The starting design was an antibody Fv, a pair of heavy-chain and light-chain variable domains, set against a helical face of a bacterial DUF1844 domain-containing protein. All structures and effects on binding described here were computed rather than measured.

Target sequence: MKSEEVGSKPGSENQADEKLLALDFSTFVLSLSTTALYQMGRVPDPETGAKIEPNRVIAQQTIDTIEMLREKTRGNLEPDEAKLIDSLLYELRLQFVEPAD

Starting design, numbered sequentially along each chain: VH: EVQLVQSGAEVKKPGESLRISCKGSGYDFDIHSTSWVRQMPGKGLEWMGRILPILGLINYSPSFQGHVTLSADKSISTAYLQWSSLKASDTAIYYCARAENTEEGSMESWGQGTLVTVSS VL: DIQMTQSPSSLSASVGDRVTITCRASQSISNYLNWYQQKPGKAPKLLIYAASNLQSGVPSRFSGRLSGTDFTLTISSLQPEDFATYYCQQHYRLPLTFGQGTKVEIK

Co-folded model of the target and the binder:
Amino acid sequence: MKSEEVGSKPGSENQADEKLLALDFSTFVLSLSTTALYQMGRVPDPETGAKIEPNRVIAQQTIDTIEMLREKTRGNLEPDEAKLIDSLLYELRLQFVEPAD
Amino acid sequence: EVQLVQSGAEVKKPGESLRISCKGSGYDFDIHSTSWVRQMPGKGLEWMGRILPILGLINYSPSFQGHVTLSADKSISTAYLQWSSLKASDTAIYYCARAENTEEGSMESWGQGTLVTVSS
Amino acid sequence: DIQMTQSPSSLSASVGDRVTITCRASQSISNYLNWYQQKPGKAPKLLIYAASNLQSGVPSRFSGRLSGTDFTLTISSLQPEDFATYYCQQHYRLPLTFGQGTKVEIK
Repeated sequence: MKSEEVGSKPGSENQADEKLLALDFSTFVLSLSTTALYQMGRVPDPETGAKIEPNRVIAQQTIDTIEMLREKTRGNLEPDEAKLIDSLLYELRLQFVEPAD
Repeated sequence: EVQLVQSGAEVKKPGESLRISCKGSGYDFDIHSTSWVRQMPGKGLEWMGRILPILGLINYSPSFQGHVTLSADKSISTAYLQWSSLKASDTAIYYCARAENTEEGSMESWGQGTLVTVSS
Repeated sequence: DIQMTQSPSSLSASVGDRVTITCRASQSISNYLNWYQQKPGKAPKLLIYAASNLQSGVPSRFSGRLSGTDFTLTISSLQPEDFATYYCQQHYRLPLTFGQGTKVEIK
């Protein structure tokens, strides 16, 4: 009797999927927040390690995108998600305002 | 129950190094900012800086920039305040506090304080 | 840096008195202002957040107001446990800053 069937095991597709980060709301907003910090010159590029000169126009656009997401999702987030996006927007505001120097 | 437990009192000499700790429990340590606040004997509160682990952000008050180092170990929910070379003027009580990262921006929960005495 | 100037530096009062403490910001900070109470040998305790909101468990005799860059903490009827030092703190911009404190003492 052949035992070749029983495709109970997900094939190589699962291994390819392991290379992709699981995207949920929290991970997405964290990624956007890191992008805004990079655009402000606060953190280096995760791929190259390089920092850029701050670009406040582009950083503001990214912050506005996160703000729009908060508005569009109001009343539809889990408590941890709502807390996270509020915390991230607060932090981005602090980092965006010129430091006292 | 939110708690911040700091390491014990220290007696040091000028020029020595020191690291004190603040262990948080009962909350998600990574998504909350931990601030350090100095209180010199008979004086008011001074914000030294803070760390926000989830974004890898560290900010120092200009008065402490270059004199202290803030760090955290996320695996044990612990923040650290470190001096590479203590001065006598570092004699103080040091508090850690969990800050809300919202428009409330409050330090609702505080550690018990760590007394650091620096004298010859 | 945003300076927070408290007045008075100290005051003496009796149980039952109305006490008002003022904090002025050197620039606009919206309502990003907290009030803390500290008793000797203890960590500070949050009383008021967002300039006017009572923290959970804080008695209603405490209140906060803002007008422009002027912020006030009022204790409507001082109780024995209210003898302490009070600090305002802004969180509108880094570095975060405290006022110098106001010590409320027994008359």

In CDR-H2, heavy-chain I54, L55 and L57 covered the target's leucines L30, L37 and L88. Heavy-chain R50 formed a salt bridge with target E91, with heavy-chain L52 alongside, and heavy-chain N59 hydrogen-bonded to target Q95. From CDR-H3, heavy-chain N101 lay across target S87, Y90 and E91. Light-chain Y32, H91 and Y92 gathered around target Y90 and R93, while light-chain R93 and L94 met target V97 and L94, respectively.

Carrying light-chain Y32→K, the first candidate was predicted to bind worse than the starting design. The CDR-L1 tyrosine had rested against target Y90 and R93, whereas lysine found no lasting partner. A flexible cation was probably a poor substitute for a flat ring beside an aromatic residue and an arginine.

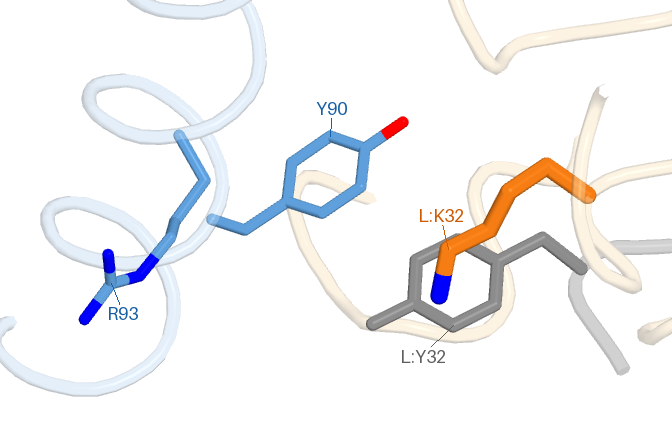
Light-chain Y32→K beside target Y90 and R93, with the old side chain gray, the new one orange and target residues blue. In every panel, a dashed line is a polar contact in that particular model; the text goes by what most predictions agree on, which may be fewer bonds.

Assessed with heavy-chain T102→I, the binder underperformed the running best, still the starting design, in the predictions. The CDR-H3 threonine had only grazed target S87 and Y90. Isoleucine pressed against both, but the pose shifted and heavy-chain N101 lost its packing against target S87, suggesting that the extra bulk came at a neighbor's expense.

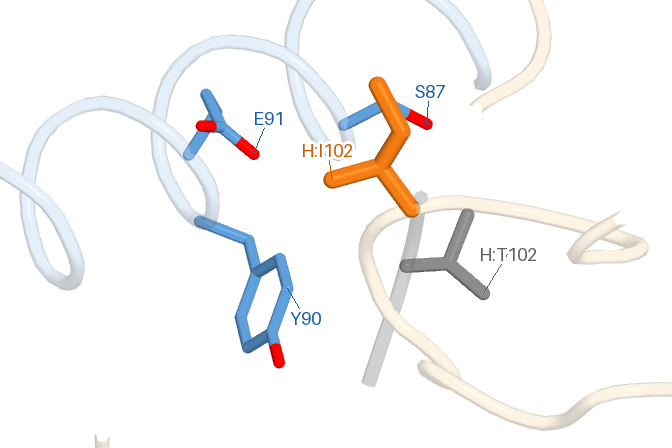
Heavy-chain T102→I near target S87, Y90 and E91, with the old binder laid onto the new pose.

Heavy-chain I54→Y seemed to leave predicted affinity higher. Isoleucine had reached only target L30, while tyrosine spanned target L30, L84 and L88, its broad ring plausibly burying more of this hydrophobic patch. Heavy-chain L55 also gained contact with target E91, and heavy-chain E100 formed a salt bridge with target K83, although heavy-chain N101 eased away from target S87. This candidate became the running best.

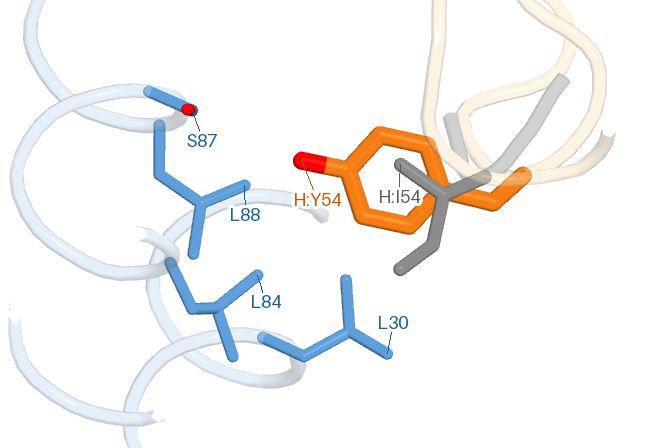
Heavy-chain I54→Y with target L30, L84, S87 and L88.

Our model estimated that heavy-chain T102→I + light-chain R93→S + light-chain L96→F diminished binding. The phenylalanine gained contact with target L94, but the serine gave up the arginine's hold on target V97. The isoleucine settled against target K83, and heavy-chain Y54 lost target L84 and L88. The losses apparently outweighed the gains, though no single mutation could be blamed.

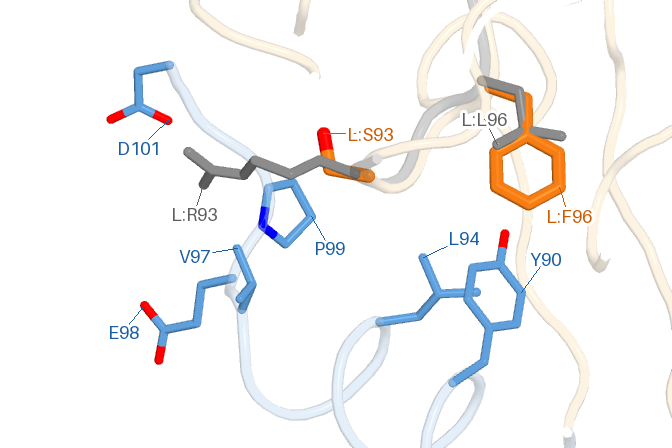
Light-chain R93→S + L96→F near target Y90, L94, V97 and E98.

With heavy-chain N59→S, the binder was expected to bind worse than the running best. In this background, asparagine and serine alike only brushed target Q95, so the local contacts explained little. Elsewhere, heavy-chain L57 gained target E91, but heavy-chain L55 and N101 lost it, and the salt bridge to target K83 disappeared.

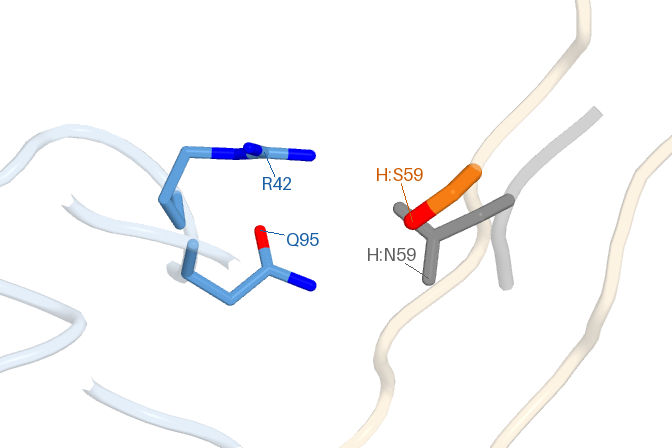
Heavy-chain N59→S with target R42 and Q95.

Heavy-chain T102→I, assessed alone on the design containing Y54, fell far below the running best in predicted binding. The isoleucine left the vicinity of target S87 and Y90 for K83, and heavy-chain E104 moved in, hydrogen-bonding to target S87. Heavy-chain Y54 again lost target L84 and L88, so this one mutation sufficed to disturb the hydrophobic contacts of another loop.

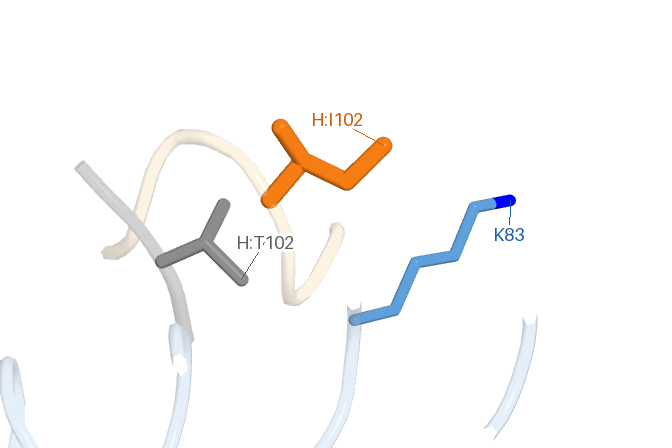
Heavy-chain T102→I near target K83, with the old binder laid onto the new pose.

It appeared that heavy-chain L55→I left computed affinity far lower. Leucine had fitted against target L37, L88 and E91, but isoleucine met only target L30. Light-chain Y32 and H91 also lost their packing against target Y90. The two side chains are isomers, so shape was the likely cause: isoleucine branches closer to the backbone.

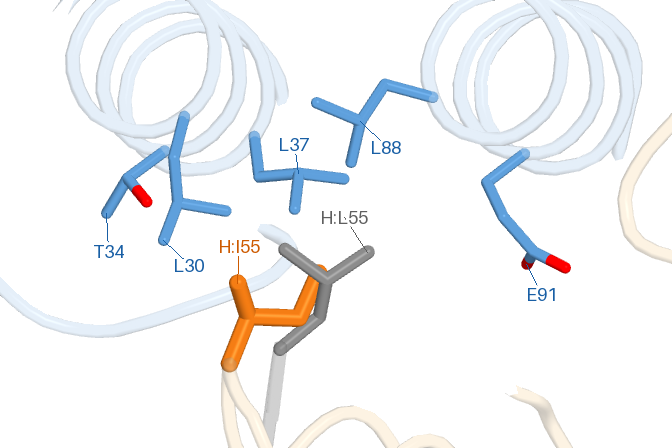
Heavy-chain L55→I among target L30, T34, L37, L88 and E91.

By our model's estimate, heavy-chain N101→D + light-chain R93→S + light-chain L96→F left binding about the same. Aspartate kept the backbone hydrogen bond to target S87 and traded contact with target Y90 and E91 for a salt bridge to K83. The light chain again lost target V97 and added contact with target L94. Gains and losses may have cancelled, and the mutations were not kept.

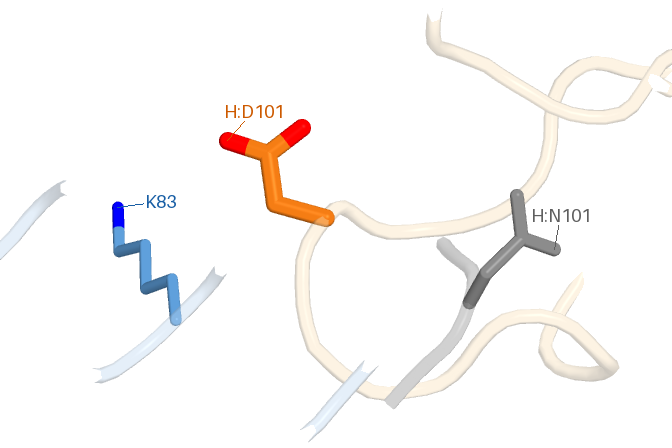
Heavy-chain N101→D near target K83, with the old binder laid onto the new pose.

Carrying light-chain N53→S, the binder was predicted to bind like the running best. Neither residue at this CDR-L2 position engaged the target, which fitted the neutral result. The asparagine stayed.

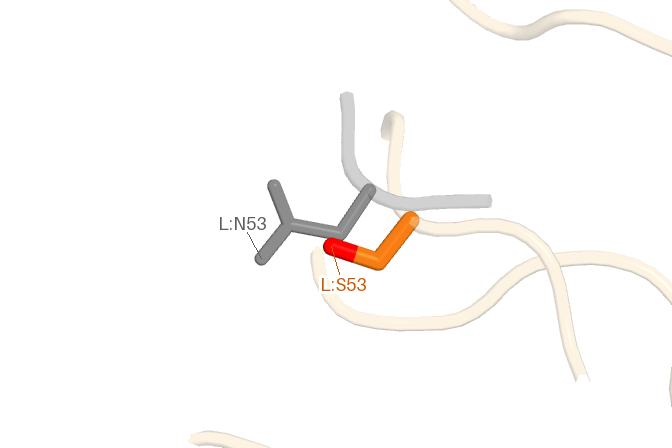
Light-chain N53→S, with no target residue close enough to be drawn.

Evaluated with heavy-chain I31→T + N101→D + T102→I, the binder greatly underperformed the running best in the model. Position 31 stayed clear of the target. The aspartate lacked the asparagine's hydrogen bond to target S87 and merely skimmed K83, while the isoleucine hardly reached S87. The pose shifted and heavy-chain Y54 lost target L84 and L88, a loss also seen with T102→I alone.

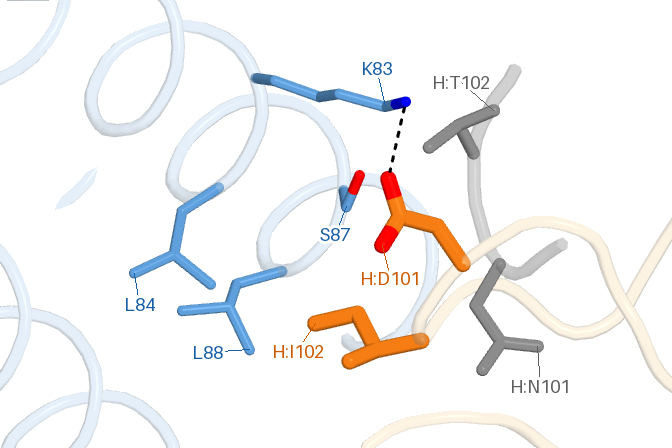
Heavy-chain N101→D + T102→I near target K83, L84, S87 and L88, with the old binder laid onto the new pose.

Heavy-chain Y54→D seemed to leave predicted affinity lower. The ring's coverage of target L30, L84 and L88 shrank to a glancing contact with L30, and the pose moved. A short, charged side chain was presumably ill suited to a leucine patch that rewarded a broad nonpolar surface.

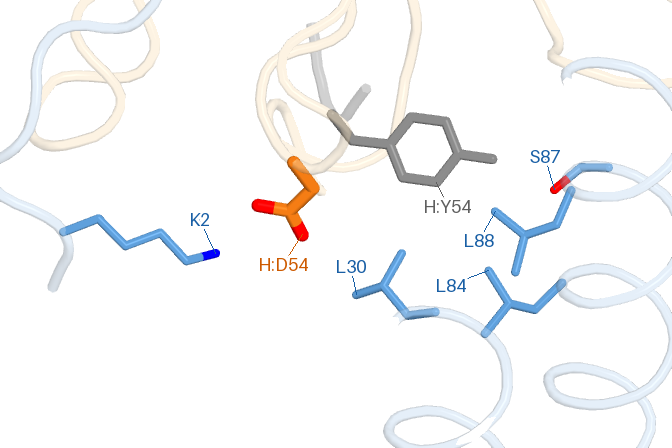
Heavy-chain Y54→D with target L30, L84, S87 and L88.

Our model estimated that heavy-chain N59→R + heavy-chain T102→I + light-chain Q27→L sharply diminished binding. The original residues had touched the target lightly or not at all, yet the candidate could not be placed reliably, leaving no new contacts to interpret. T102→I was a suspect from its earlier results, but the other mutations may have contributed.

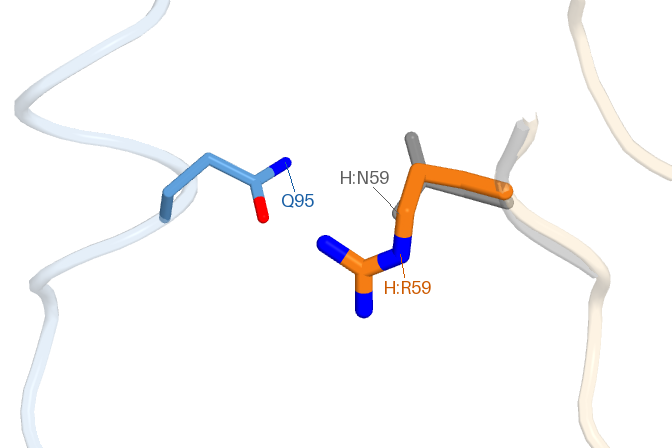
Heavy-chain N59→R near target Q95, with the variant laid onto the earlier design's pose.

Bearing heavy-chain L57→I + heavy-chain T102→P + light-chain Q27→G, the binder was expected to bind worse than the running best. The isoleucine kept target L37 and Q95 and added E91, the proline leaned on target D86 and S87, and the glycine made no contact. However, the hydrogen bond to target S87, the salt bridge to K83 and the tyrosine's contact with L84 were lost. Proline's constrained backbone might have reshaped CDR-H3, though its effect was not isolated.

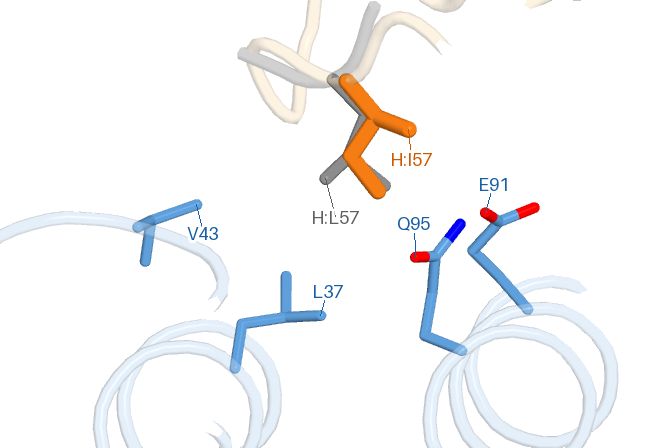
Heavy-chain L57→I with target L37, V43, E91 and Q95.

Assessed with heavy-chain L57→I + light-chain Y92→N + light-chain R93→L, the binder trailed the running best in the predictions. The isoleucine and leucine retained their predecessors' partners. The asparagine kept the backbone hydrogen bond to target R93 but not the ring's packing against it. Light-chain Y32 also lost target Y90, and heavy-chain N101 lost target E91, so thinner coverage of this helix was a plausible cause.

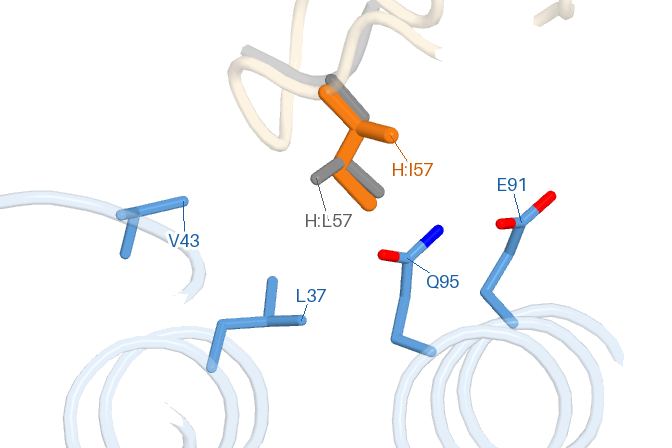
Heavy-chain L57→I beside target L37, V43, E91 and Q95.

It would seem that heavy-chain P53→L + heavy-chain A99→T + light-chain L96→F left predicted affinity higher. Phenylalanine reached target L94, which the smaller leucine had not, adding a hydrophobic contact. The heavy-chain positions did not engage the target before or after, but could have influenced loop shape. Since L96→F was never tried alone, the credit belonged to the set, and all three mutations entered the running best.

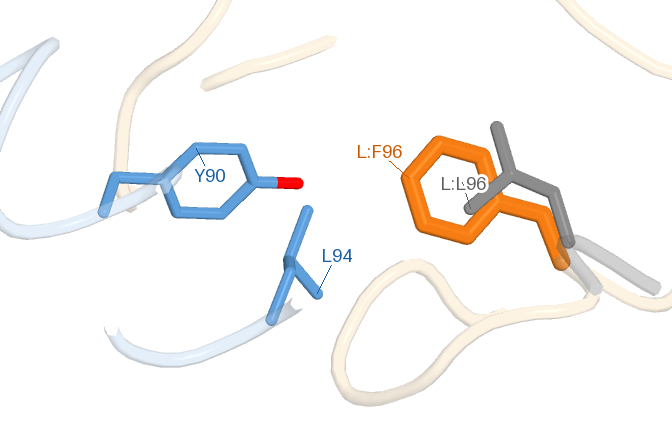
Light-chain L96→F with target Y90 and L94.

Our model estimated that heavy-chain T102→G + light-chain Y32→H + light-chain L94→N greatly diminished binding. The asparagine stayed against target L94 and added a hydrogen bond to E98. But histidine only grazed target Y90 and lost R93, while glycine gave up the contact that threonine now made with target S87. Heavy-chain N101 lost its hydrogen bond there too. The new polar contact apparently could not offset these losses.

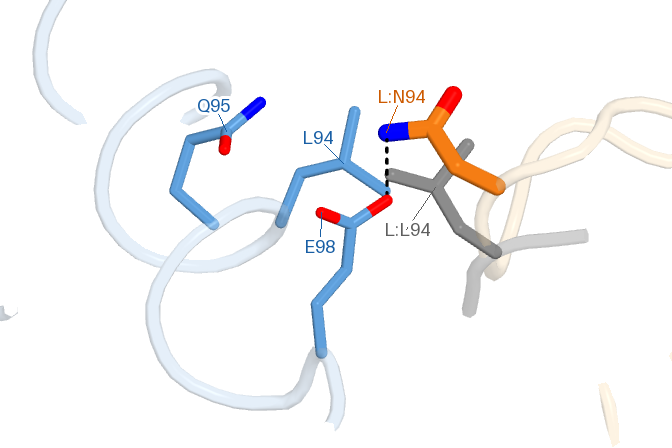
Light-chain L94→N with target L94, Q95 and E98.

Carrying heavy-chain R50→Q + L57→N + N59→V, the binder was predicted to bind worse than the running best. Neutral glutamine could not maintain the salt bridge to target E91. The new asparagine left target L37 for the loop residue V43 and took over hydrogen bonding to Q95, against which the valine rested. Losing both a charge pair and a leucine contact probably mattered, although their shares could not be separated.

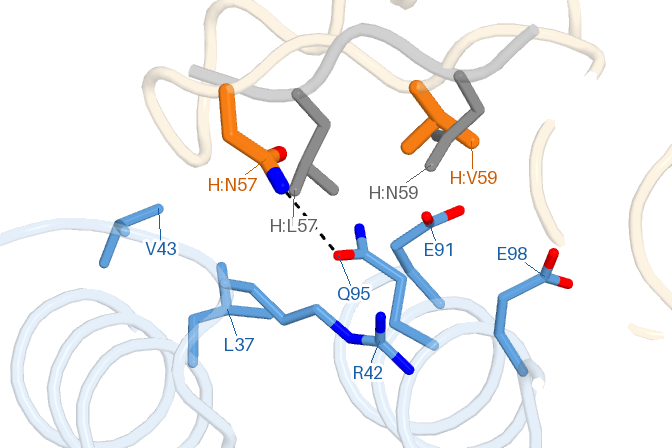
Heavy-chain L57→N + N59→V near target L37, V43, E91 and Q95.

Tested with heavy-chain L57→I + light-chain Y92→K + light-chain L94→M, the binder underperformed the running best in the model. The isoleucine preserved its predecessor's contacts, but methionine drifted from target L94 to E98. Lysine lost both the tyrosine's packing and its backbone hydrogen bond with target R93, perhaps through charge repulsion, and light-chain Y32 let go of that arginine too. A new salt bridge to it from heavy-chain E103 did not appear to compensate.

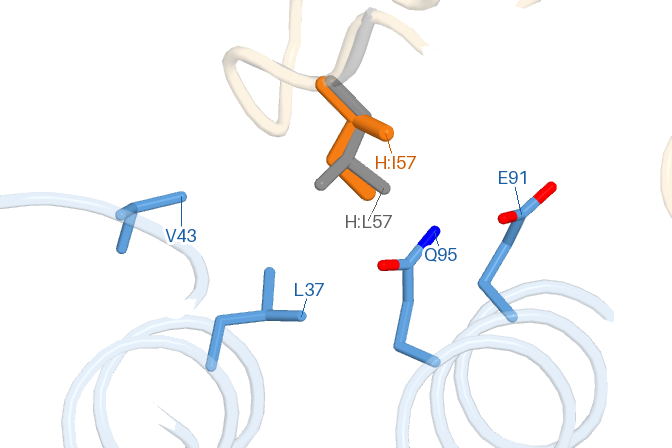
Heavy-chain L57→I alongside target L37, V43, E91 and Q95.

The best design overall combined heavy-chain P53→L + I54→Y + A99→T with light-chain L96→F. It had a confidently modelled interface and was predicted to bind far better than the starting design.

Final design: VH: EVQLVQSGAEVKKPGESLRISCKGSGYDFDIHSTSWVRQMPGKGLEWMGRILLYLGLINYSPSFQGHVTLSADKSISTAYLQWSSLKASDTAIYYCARTENTEEGSMESWGQGTLVTVSS VL: DIQMTQSPSSLSASVGDRVTITCRASQSISNYLNWYQQKPGKAPKLLIYAASNLQSGVPSRFSGRLSGTDFTLTISSLQPEDFATYYCQQHYRLPFTFGQGTKVEIK

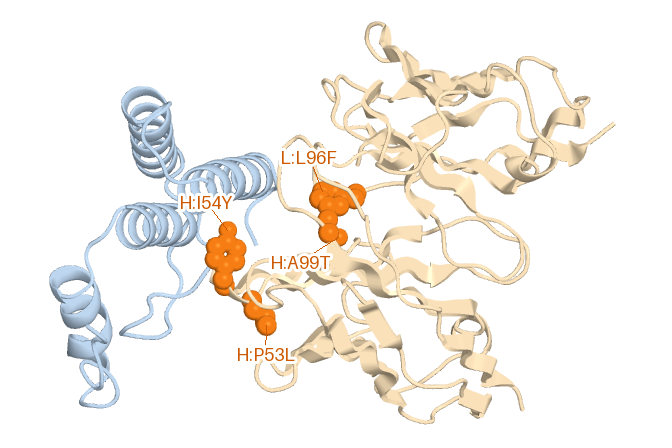
The whole final complex, with the target pale blue, the binder pale orange and side chains that differ from the start as orange spheres.

The predictions favored well-fitted nonpolar coverage of the target's leucines: a broad aromatic ring at heavy-chain 54 over target L30, L84 and L88, and leucine at heavy-chain 55 against target L37 and L88. Leucine at heavy-chain 57 and the light-chain pair L94 and F96, both against target L94, extended that coverage, though the evidence for them came only from combined mutations.

Around target Y90 and R93, the predictions favored tyrosine at light-chain 32 and, less certainly, at 92, with light-chain H91 hydrogen-bonding to Y90. The best design also paired heavy-chain R50 with target E91 and heavy-chain E100 with target K83, and used heavy-chain N59 and N101 for hydrogen bonds to target Q95 and S87.

The changes to avoid, on these predictions, were aspartate on the leucine patch, isoleucine at heavy-chain 55, serine at heavy-chain 59 and lysine in place of the light-chain tyrosines. Heavy-chain 102 was best left as threonine, since every candidate that altered it fared worse. Throughout, new contacts tended to help when the established ones largely survived.